# Mutating an antibody Fv against the SG0387 GIY-YIG domain

The target is the GIY-YIG domain of UPF0213 protein SG0387 from Sodalis glossinidius. The site spans strand and helix surfaces, mixing aromatic and aliphatic side chains with polar ones.

Target sequence: SLWHLYLIRTASGMLYTGITTDVQRRLDQHQRGGGAKSLRGKGPLTLVFQSPAGDRSRVLRWEYRVKQLSRAQKEH

Starting Fv: VH: QVQLVQSGAEVKKPGASVKVSCKAFGYTFTDHTIHWVRQAPGQGLEWVGWILPIIGLINYAQKFQGRVTMTRDTSISTAYMELSRLRSDDTAVYYCARLVATSGPFDIWGQGTMVTVSS VL: DIQMTQSPSSVSASVGDRVTIACRASESVSSYLNWYQQRPGKAPQLLIYAASTLHSGVPSRFSGSGSGTDFTLTINSLQPEDFATYYCQQNAGYPWTFGGGTKLEIK

Modelled complex:
């Protein structure tokens, strides 16, 4: 199946970047507290971006770029 | 009500630049990508690119790479598209549009901004 | 780039008719296919997304079908307000692309 890059915003404005083959399933896991440890208790969670991967190297470049941008966002 | 309101029509000479604004109302501006789509007179629709306002991530159609810059100001819920080195074939109505959720269709469109490039 | 081909480029029909507009992708877009209506002088408006899902507020006389490369927009019992140009659009691969449009004229 195709990989997707996605970006989640927590209730407090924190940004989480992930990859998955099923964005809705993964988001549901995060909402229920069964996903990433850093997202537990941080709801409601808002999916603010997703893109089908196509090319794995594109996904990795976008993931890196997104993580750098979201770190800058947090420092403000 | 949810809407996107764009800046007014522009007349430019070849070689100049134009910057079109798109102000969002009635929703959380940072939760949706803003896309730009243009339509030359009597022609179809052409995707230019998008910006994700929460972090400023951009993606441009290759055709416009090097001439287009998309930015935003989250404090006033406004997206911008700047196109440089204008040519007569850049004459078009430029629309901004909101993506449903994160990957759906365009559910809200701005009213369009006519950009005319003539010598 | 994924090319989207619409046919016919224009169609004339009478009120009450059933009209079918075709859209073909140069490679599979799965169900990542949307339909828009554009009235003269106005911005496009969403009709159908994900190939067959009717957007909120769109009359049930509009329907969409297909997956992969071949898609159809159908208008049952055509109404005078349906005079417009219709565009398909794929959002499966960048750059996102539109069909050339189908102009619907009411006799």
């Amino acid at each position: 199946s195709l990989w997707h890059l996605y970006l989640i915003r927590t209730a407090s404005g924190m940004l989480y970047t992930g990859i998955t083959t099923d964005v809705q399933r993964r988001l549901d896991q995060h909402q229920r507290g069964g996903g990433a440890k850093s997202l537990r208790g941080k709801g409601p969670l808002t999916l603010v971006f997703q893109s089908p991967a196509g090319d794995r190297s594109r996904v990795l470049r976008w993931e890196y770029r997104v993580k750098q941008l979201s770190r800058a966002q947090k420092e403000h | 009500q949810v809407q996107l309101v764009q800046s007014g029509a522009e007349v430019k000479k070849p070689g100049a630049s134009v910057k079109v604004s798109c102000k969002a109302f009635g929703y959380t501006f940072t939760d949706h990508t803003i896309h730009w789509v243009r339509q030359a007179p009597g022609q179809g629709l052409e995707w230019v690119g998008w910006i994700l306002p929460i972090i400023g991530l951009i993606n441009y159609a290759q055709k416009f790479q090097g001439r287009v810059t998309m930015t935003r100001d989250t404090s006033i819920s406004t997206a911008y598209m700047e196109l440089s080195r204008l040519r007569s074939d850049d004459t078009a109505v430029y629309y901004c549009a909101r993506l449903v959720a994160t990957s759906g269709p365009f559910d809200i469109w701005g009213q369009g901004t006519m950009v005319t490039v003539s010598s | 780039d994924i090319q989207m081909t619409q046919s016919p480029s224009s169609v004339s029909a009478s009120v009450g008719d059933r009209v079918t507009i075709a859209c073909r992708a140069s490679e599979s877009v799965s169900s990542y296919l949307n339909w828009y209506q554009q009235r003269p002088g106005k911005a496009p408006q969403l009709l159908i997304y994900a190939a067959s899902t009717l957007h909120s507020g769109v009359p049930s006389r509009f329907s969409g079908s297909g997956s992969g490369t071949d898609f159809t927009l159908t208008i049952n019992s055509l109404q005078p307000e349906d005079f417009a140009t219709y565009y398909c659009q794929q959002n499966a691969g960048y750059p996102w692309t539109f069909g050339g449009g189908t102009k619907l004229e009411i006799k």

Nothing here is measured: structures and outcomes alike are computed predictions. Numbering is sequential along each chain. Binder residues carry VH or VL, and all others belong to the target.

At the start, CDR-H2 supplies most of the interface. VH Trp50, VH Leu52 and VH Asn59 cover the target's Phe49 and Trp62, while VH Ile55 and VH Leu57 lie against helical residues around Leu69. In CDR-H1, VH Asp31 forms a salt bridge with Arg9.

## Step 1: VH Ile54Gln + VH Ile55Ser

If you make these mutations in the starting Fv, predicted binding goes down sharply. In CDR-H2, VH Ile54 rests against Arg9 and Leu15, and VH Ile55 against Val66 and Leu69. The variant has no reliable bound structure. Polar replacements probably suit this largely nonpolar surface poorly, though their effects cannot be separated. The starting design remains the incumbent.

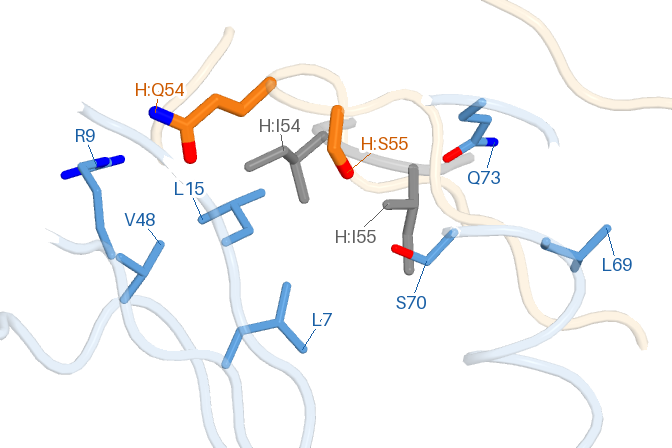
VH Ile54Gln + VH Ile55Ser, with old side chains gray, new ones orange, and target residues including Arg9, Leu15 and Leu69 blue. The close-ups each come from a single predicted structure, whose polar contacts are dashed; the description keeps to bonds found in a majority of the models.

## Step 2: VH Ser103Gln

Swapped into the incumbent, VH Ser103Gln does not appreciably alter predicted binding. Serine at this CDR-H3 position only grazes Gln50, and glutamine does the same despite its longer reach. The mutation is not kept.

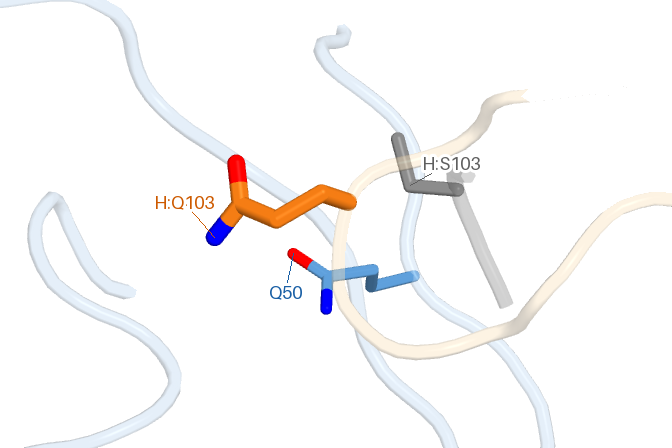
VH Ser103Gln beside target Gln50.

## Step 3: VH Leu57Phe

Once VH Leu57Phe is introduced, the modelled interaction strengthens. Leucine in this CDR-H2 position contacts Arg65 and Leu69. Phenylalanine keeps both and adds Phe49, Trp62 and Val66. Its broad ring plausibly helps by spanning the target's aromatic and aliphatic surfaces. This variant becomes the incumbent.

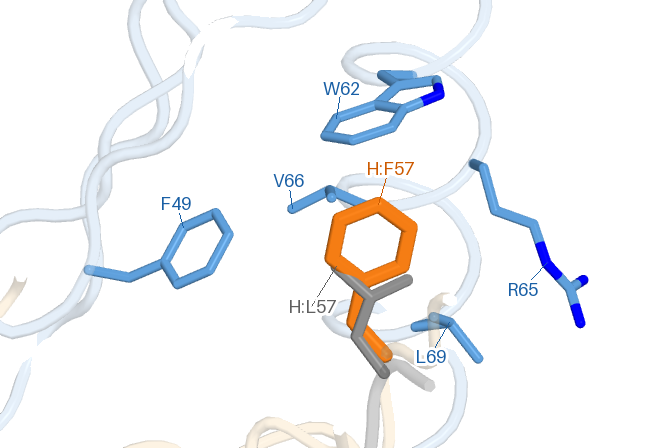
VH Leu57Phe among target Phe49, Trp62, Arg65, Val66 and Leu69.

## Step 4: VH Phe57Tyr + VH Thr102Asn

If you make this pair, computed binding falls steeply. In the incumbent, VH Phe57 sits against the mostly hydrophobic patch just described, while VH Thr102 in CDR-H3 lies along Leu47, Val48 and Phe49 and hydrogen-bonds to Gln50. The variant cannot be placed with confidence and is dropped. Burying tyrosine's hydroxyl may be costly, or asparagine may fit the strand less well than threonine.

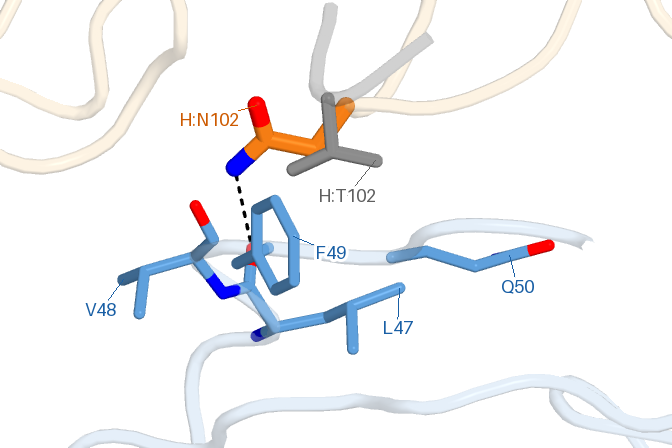
VH Thr102Asn with target Leu47, Val48, Phe49 and Gln50.

## Step 5: VH Asp31Arg + VH Leu52Phe

Swapped into the incumbent, these mutations severely impair predicted binding. VH Asp31 pairs with Arg9 and touches Val48, and VH Leu52 meets Phe49. No dependable pose emerges for the variant. Arginine facing Arg9 could turn attraction into repulsion, and the larger ring could crowd Phe49. Neither mutation is kept.

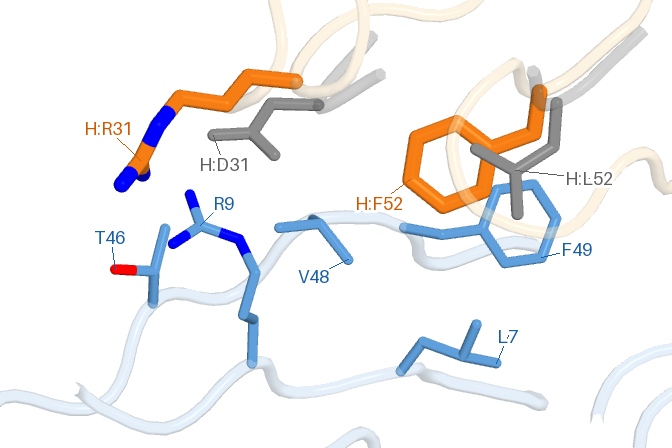
VH Asp31Arg + VH Leu52Phe, overlaid on the earlier design's pose, near target Arg9, Val48 and Phe49.

## Step 6: VH Trp50Thr + VH Thr102His

Once these two are introduced, the predicted interaction weakens greatly. VH Trp50 covers Phe49 and Trp62, a surface that small threonine is unlikely to span. Histidine also brings a bulky ring to where VH Thr102 fits against the strand from Leu47 to Gln50. Either could be responsible, and the variant's contacts are too uncertain to read. The incumbent stands.

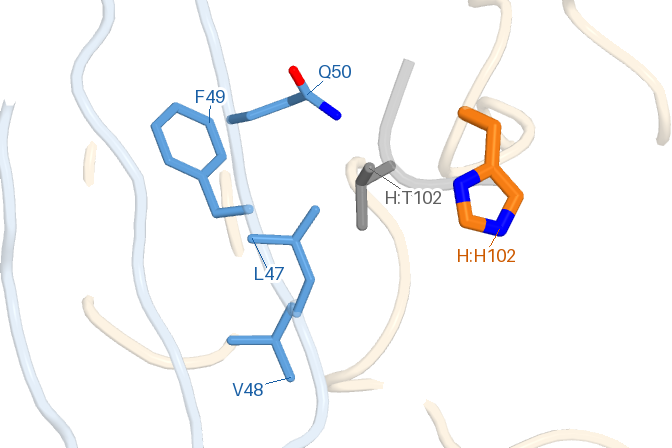
VH Thr102His, overlaid on the earlier design's pose, with target Leu47 through Gln50.

## Step 7: VH Phe57Tyr + VH Thr102Ser

If you make these mutations, expected binding drops a long way. No trustworthy complex results, so the incumbent stays. Serine retains a hydroxyl that could reach Gln50 but lacks threonine's methyl group for packing along the strand. The shared outcome with step 4 casts suspicion on tyrosine against the Phe49 and Trp62 patch, but both steps also replace VH Thr102.

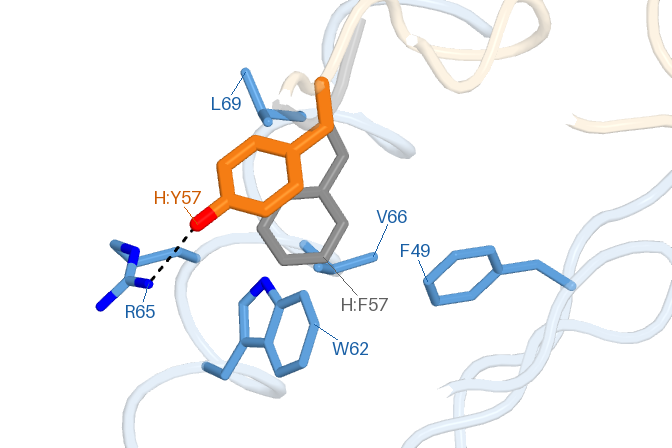
VH Phe57Tyr among target Phe49, Trp62, Arg65, Val66 and Leu69.

## Step 8: VH Phe57Met + VL Tyr94His

Swapped into the incumbent, this pair leaves predicted binding about the same. Methionine keeps Phe49, Val66 and Leu69 but gives up Trp62 and Arg65. In CDR-L3, VL Tyr94 hydrogen-bonds to Ser51 and leans on Trp62, whereas histidine only brushes these and Pro52.

Meanwhile, VH Ala101 gains Leu47, Val48 and a backbone hydrogen bond to Gln50, as VH Thr102 loses Val48, Phe49 and its own Gln50 bond. This CDR-H3 shift may offset the other losses. The pair is not carried forward.

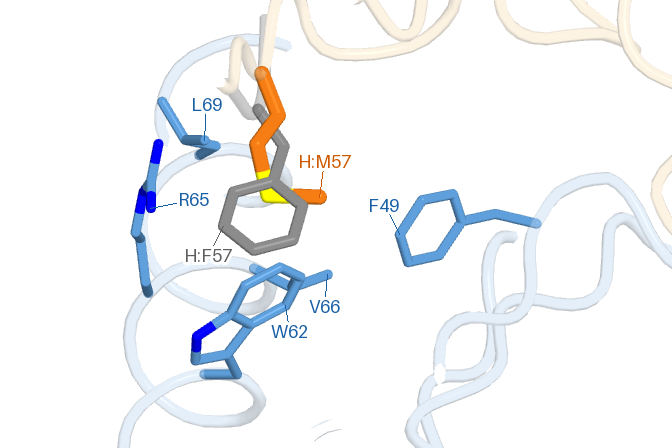
VH Phe57Met with target Phe49, Trp62, Arg65, Val66 and Leu69.

## Step 9: VH Phe57Ile + VH Ser103Ala

Once this pair is introduced, the computed interaction weakens. Isoleucine retains only Val66 and Leu69, and alanine scarcely reaches Gln50, against which VH Ser103 packs in the incumbent. VH Ile55 also loses Val66 and Leu69, and VH Thr102 loses Val48. The thinner packing apparently outweighs new CDR-H3 backbone hydrogen bonds to Gln50 and a contact between VH Ile54 and Arg9. The incumbent is unchanged.

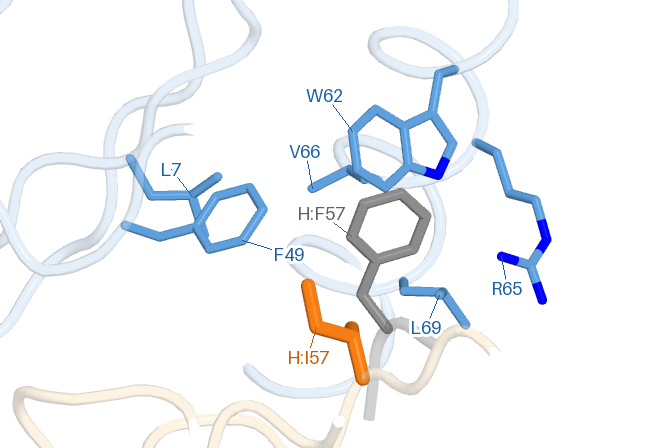
VH Phe57Ile near target Phe49, Trp62, Val66 and Leu69.

## Step 10: VH Ile55Asn + VH Gly56Gln

If you make these neighbouring CDR-H2 mutations, predicted binding goes down sharply. In the incumbent, VH Ile55 contacts Leu7, Val66, Leu69 and Ser70, and VH Gly56 just skims Leu69. The variant finds no convincing placement and is discarded. Asparagine may be too polar for this patch, and replacing glycine may strain the loop.

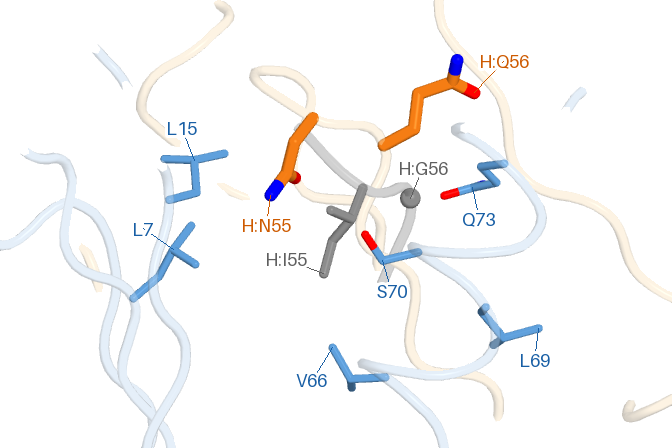
VH Ile55Asn + VH Gly56Gln near target Leu7, Val66, Leu69 and Ser70.

## Step 11: VH Phe57Glu

Swapped into the incumbent, VH Phe57Glu makes little difference to modelled binding. Of the ring's partners, glutamate keeps only Trp62. VH Leu52 and VH Ile55 pick up Trp62 and VH Ile54 gains Arg9, while VH Trp50 loses Trp62, VH Ile55 loses Val66 and VH Thr102 loses Val48.

Repacking may compensate, but the contacts do not fully explain this tolerance of a charge. VH Phe57 stays, although a ring here appears not to be essential.

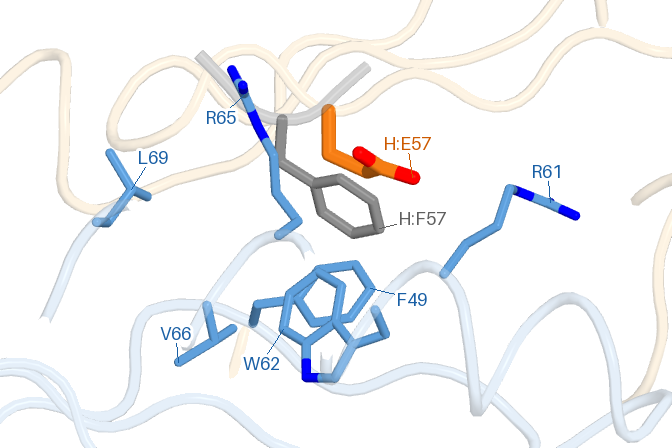
VH Phe57Glu with target Phe49, Arg61, Trp62 and Arg65.

## Step 12: VH Thr33Ser + VL Ala92Ile

Once these mutations are introduced, the predicted interaction strengthens. In CDR-H1, VH Thr33 contacts Phe49, whereas serine merely grazes Val48. In CDR-L3, VL Ala92 has no steady partner, but isoleucine reaches Leu2 and Pro52. Strand contacts also pass from VH Thr102 to VH Ala101, as in step 8.

The added hydrophobic contact is a plausible source of the gain, although neither mutation is tested alone. Both enter the incumbent.

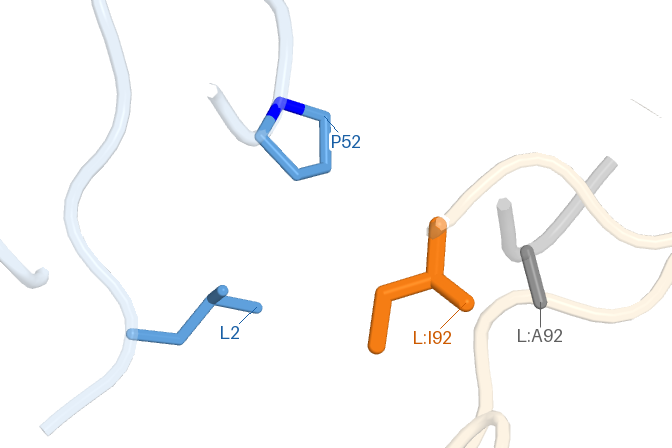
VL Ala92Ile beside target Leu2 and Pro52.

## Step 13: VH Asp31Asn + VL Tyr94Phe

If you make this pair, computed binding falls steeply. Asparagine trades the Arg9 salt bridge for a hydrogen bond and loses Val48. Phenylalanine stays on Trp62 but has no hydroxyl for Ser51. VH Thr30 gains a hydrogen bond to Arg9, while VH Phe57 loses Phe49 and VH Ala101 loses Leu47.

Weakening two polar anchors together may loosen the interface. The Ser51 bond alone is an incomplete explanation, since step 8 loses it without net cost. The incumbent holds.

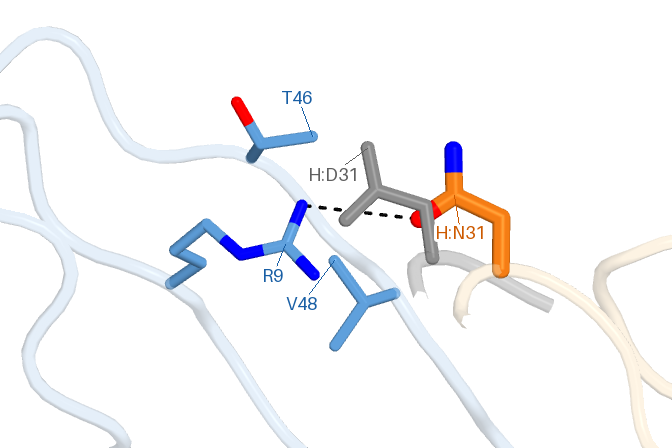
VH Asp31Asn with target Arg9, Thr46 and Val48.

## Step 14: VH Asp31Leu + VH Ile55Phe

Swapped into the incumbent, these mutations greatly impair predicted binding. Leucine cannot replace the salt bridge to Arg9, and phenylalanine may be too bulky where VH Ile55 meets Val66, Leu69 and Ser70. Without a reliable pose, both explanations remain inferences. The pair is dropped.

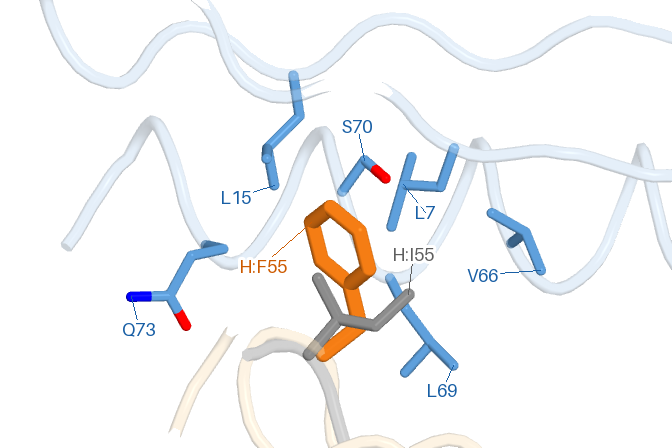
VH Ile55Phe, overlaid on the earlier design's pose, near target Val66, Leu69 and Ser70.

## Step 15: VH Asp31Asn + VH Gly104Leu

Once this pair is introduced, the modelled interaction strengthens. Asparagine again replaces the Arg9 salt bridge with a hydrogen bond, this time keeping Val48. In CDR-H3, VH Gly104 makes no lasting contact, whereas leucine packs against Gln50 and may supply the gain.

VH Asp31Asn is evidently tolerable here, which suggests that the loss in step 13 involves VL Tyr94Phe or that particular combination. Both of this step's mutations are kept.

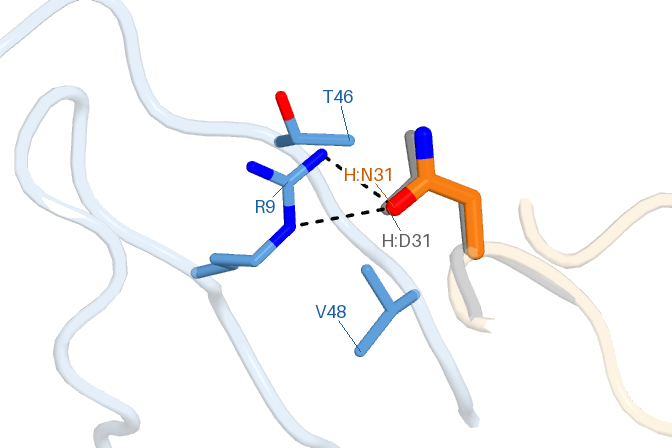
VH Asp31Asn beside target Arg9, Thr46 and Val48.

## The resulting design

The step 15 variant is the best overall, with predicted binding far better than at the start. It carries VH Asp31Asn + VH Thr33Ser + VH Leu57Phe + VH Gly104Leu + VL Ala92Ile.

Final Fv: VH: QVQLVQSGAEVKKPGASVKVSCKAFGYTFTNHSIHWVRQAPGQGLEWVGWILPIIGFINYAQKFQGRVTMTRDTSISTAYMELSRLRSDDTAVYYCARLVATSLPFDIWGQGTMVTVSS VL: DIQMTQSPSSVSASVGDRVTIACRASESVSSYLNWYQQRPGKAPQLLIYAASTLHSGVPSRFSGSGSGTDFTLTINSLQPEDFATYYCQQNIGYPWTFGGGTKLEIK

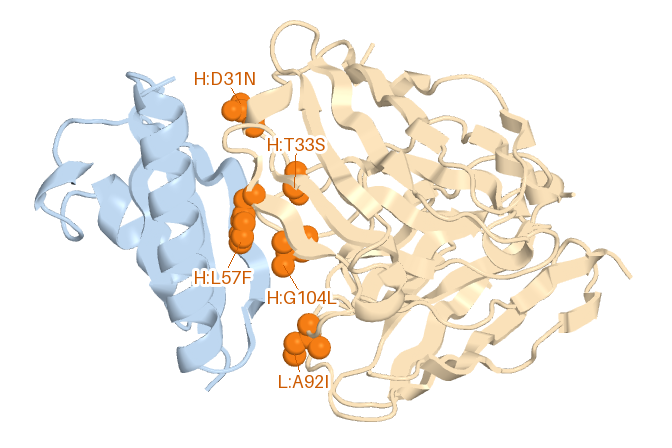
The final complex, with the target pale blue, the binder pale orange and side chains that differ from the start as orange spheres.

## What this target wants

The predictions favor a hydrophobic CDR-H2: VH Trp50 and VH Leu52 on Phe49, VH Ile54 on Leu15, and VH Ile55 on Val66 and Leu69. VH Phe57 improves on leucine and reaches both Phe49 and Trp62, although glutamate fares similarly, as does methionine within a pair.

Around this core, they favor aspartate or asparagine at VH 31 as a partner for Arg9, and VL Tyr94 against Ser51 and Trp62. VH Ala101 and VH Thr102 offer backbone hydrogen bonds to Gln50. Larger aliphatic side chains at previously idle positions, VL Ile92 by Leu2 and VH Leu104 by Gln50, each feature in an improved pair.

The predictions argue against polar residues at VH 54 and VH 55, phenylalanine at VH 52 or VH 55, arginine or leucine at VH 31, tyrosine or isoleucine at VH 57, phenylalanine at VL 94, and replacing VH Trp50, VH Gly56 or VH Thr102. All these cautions come from paired mutations, so the cost of each one alone remains uncertain.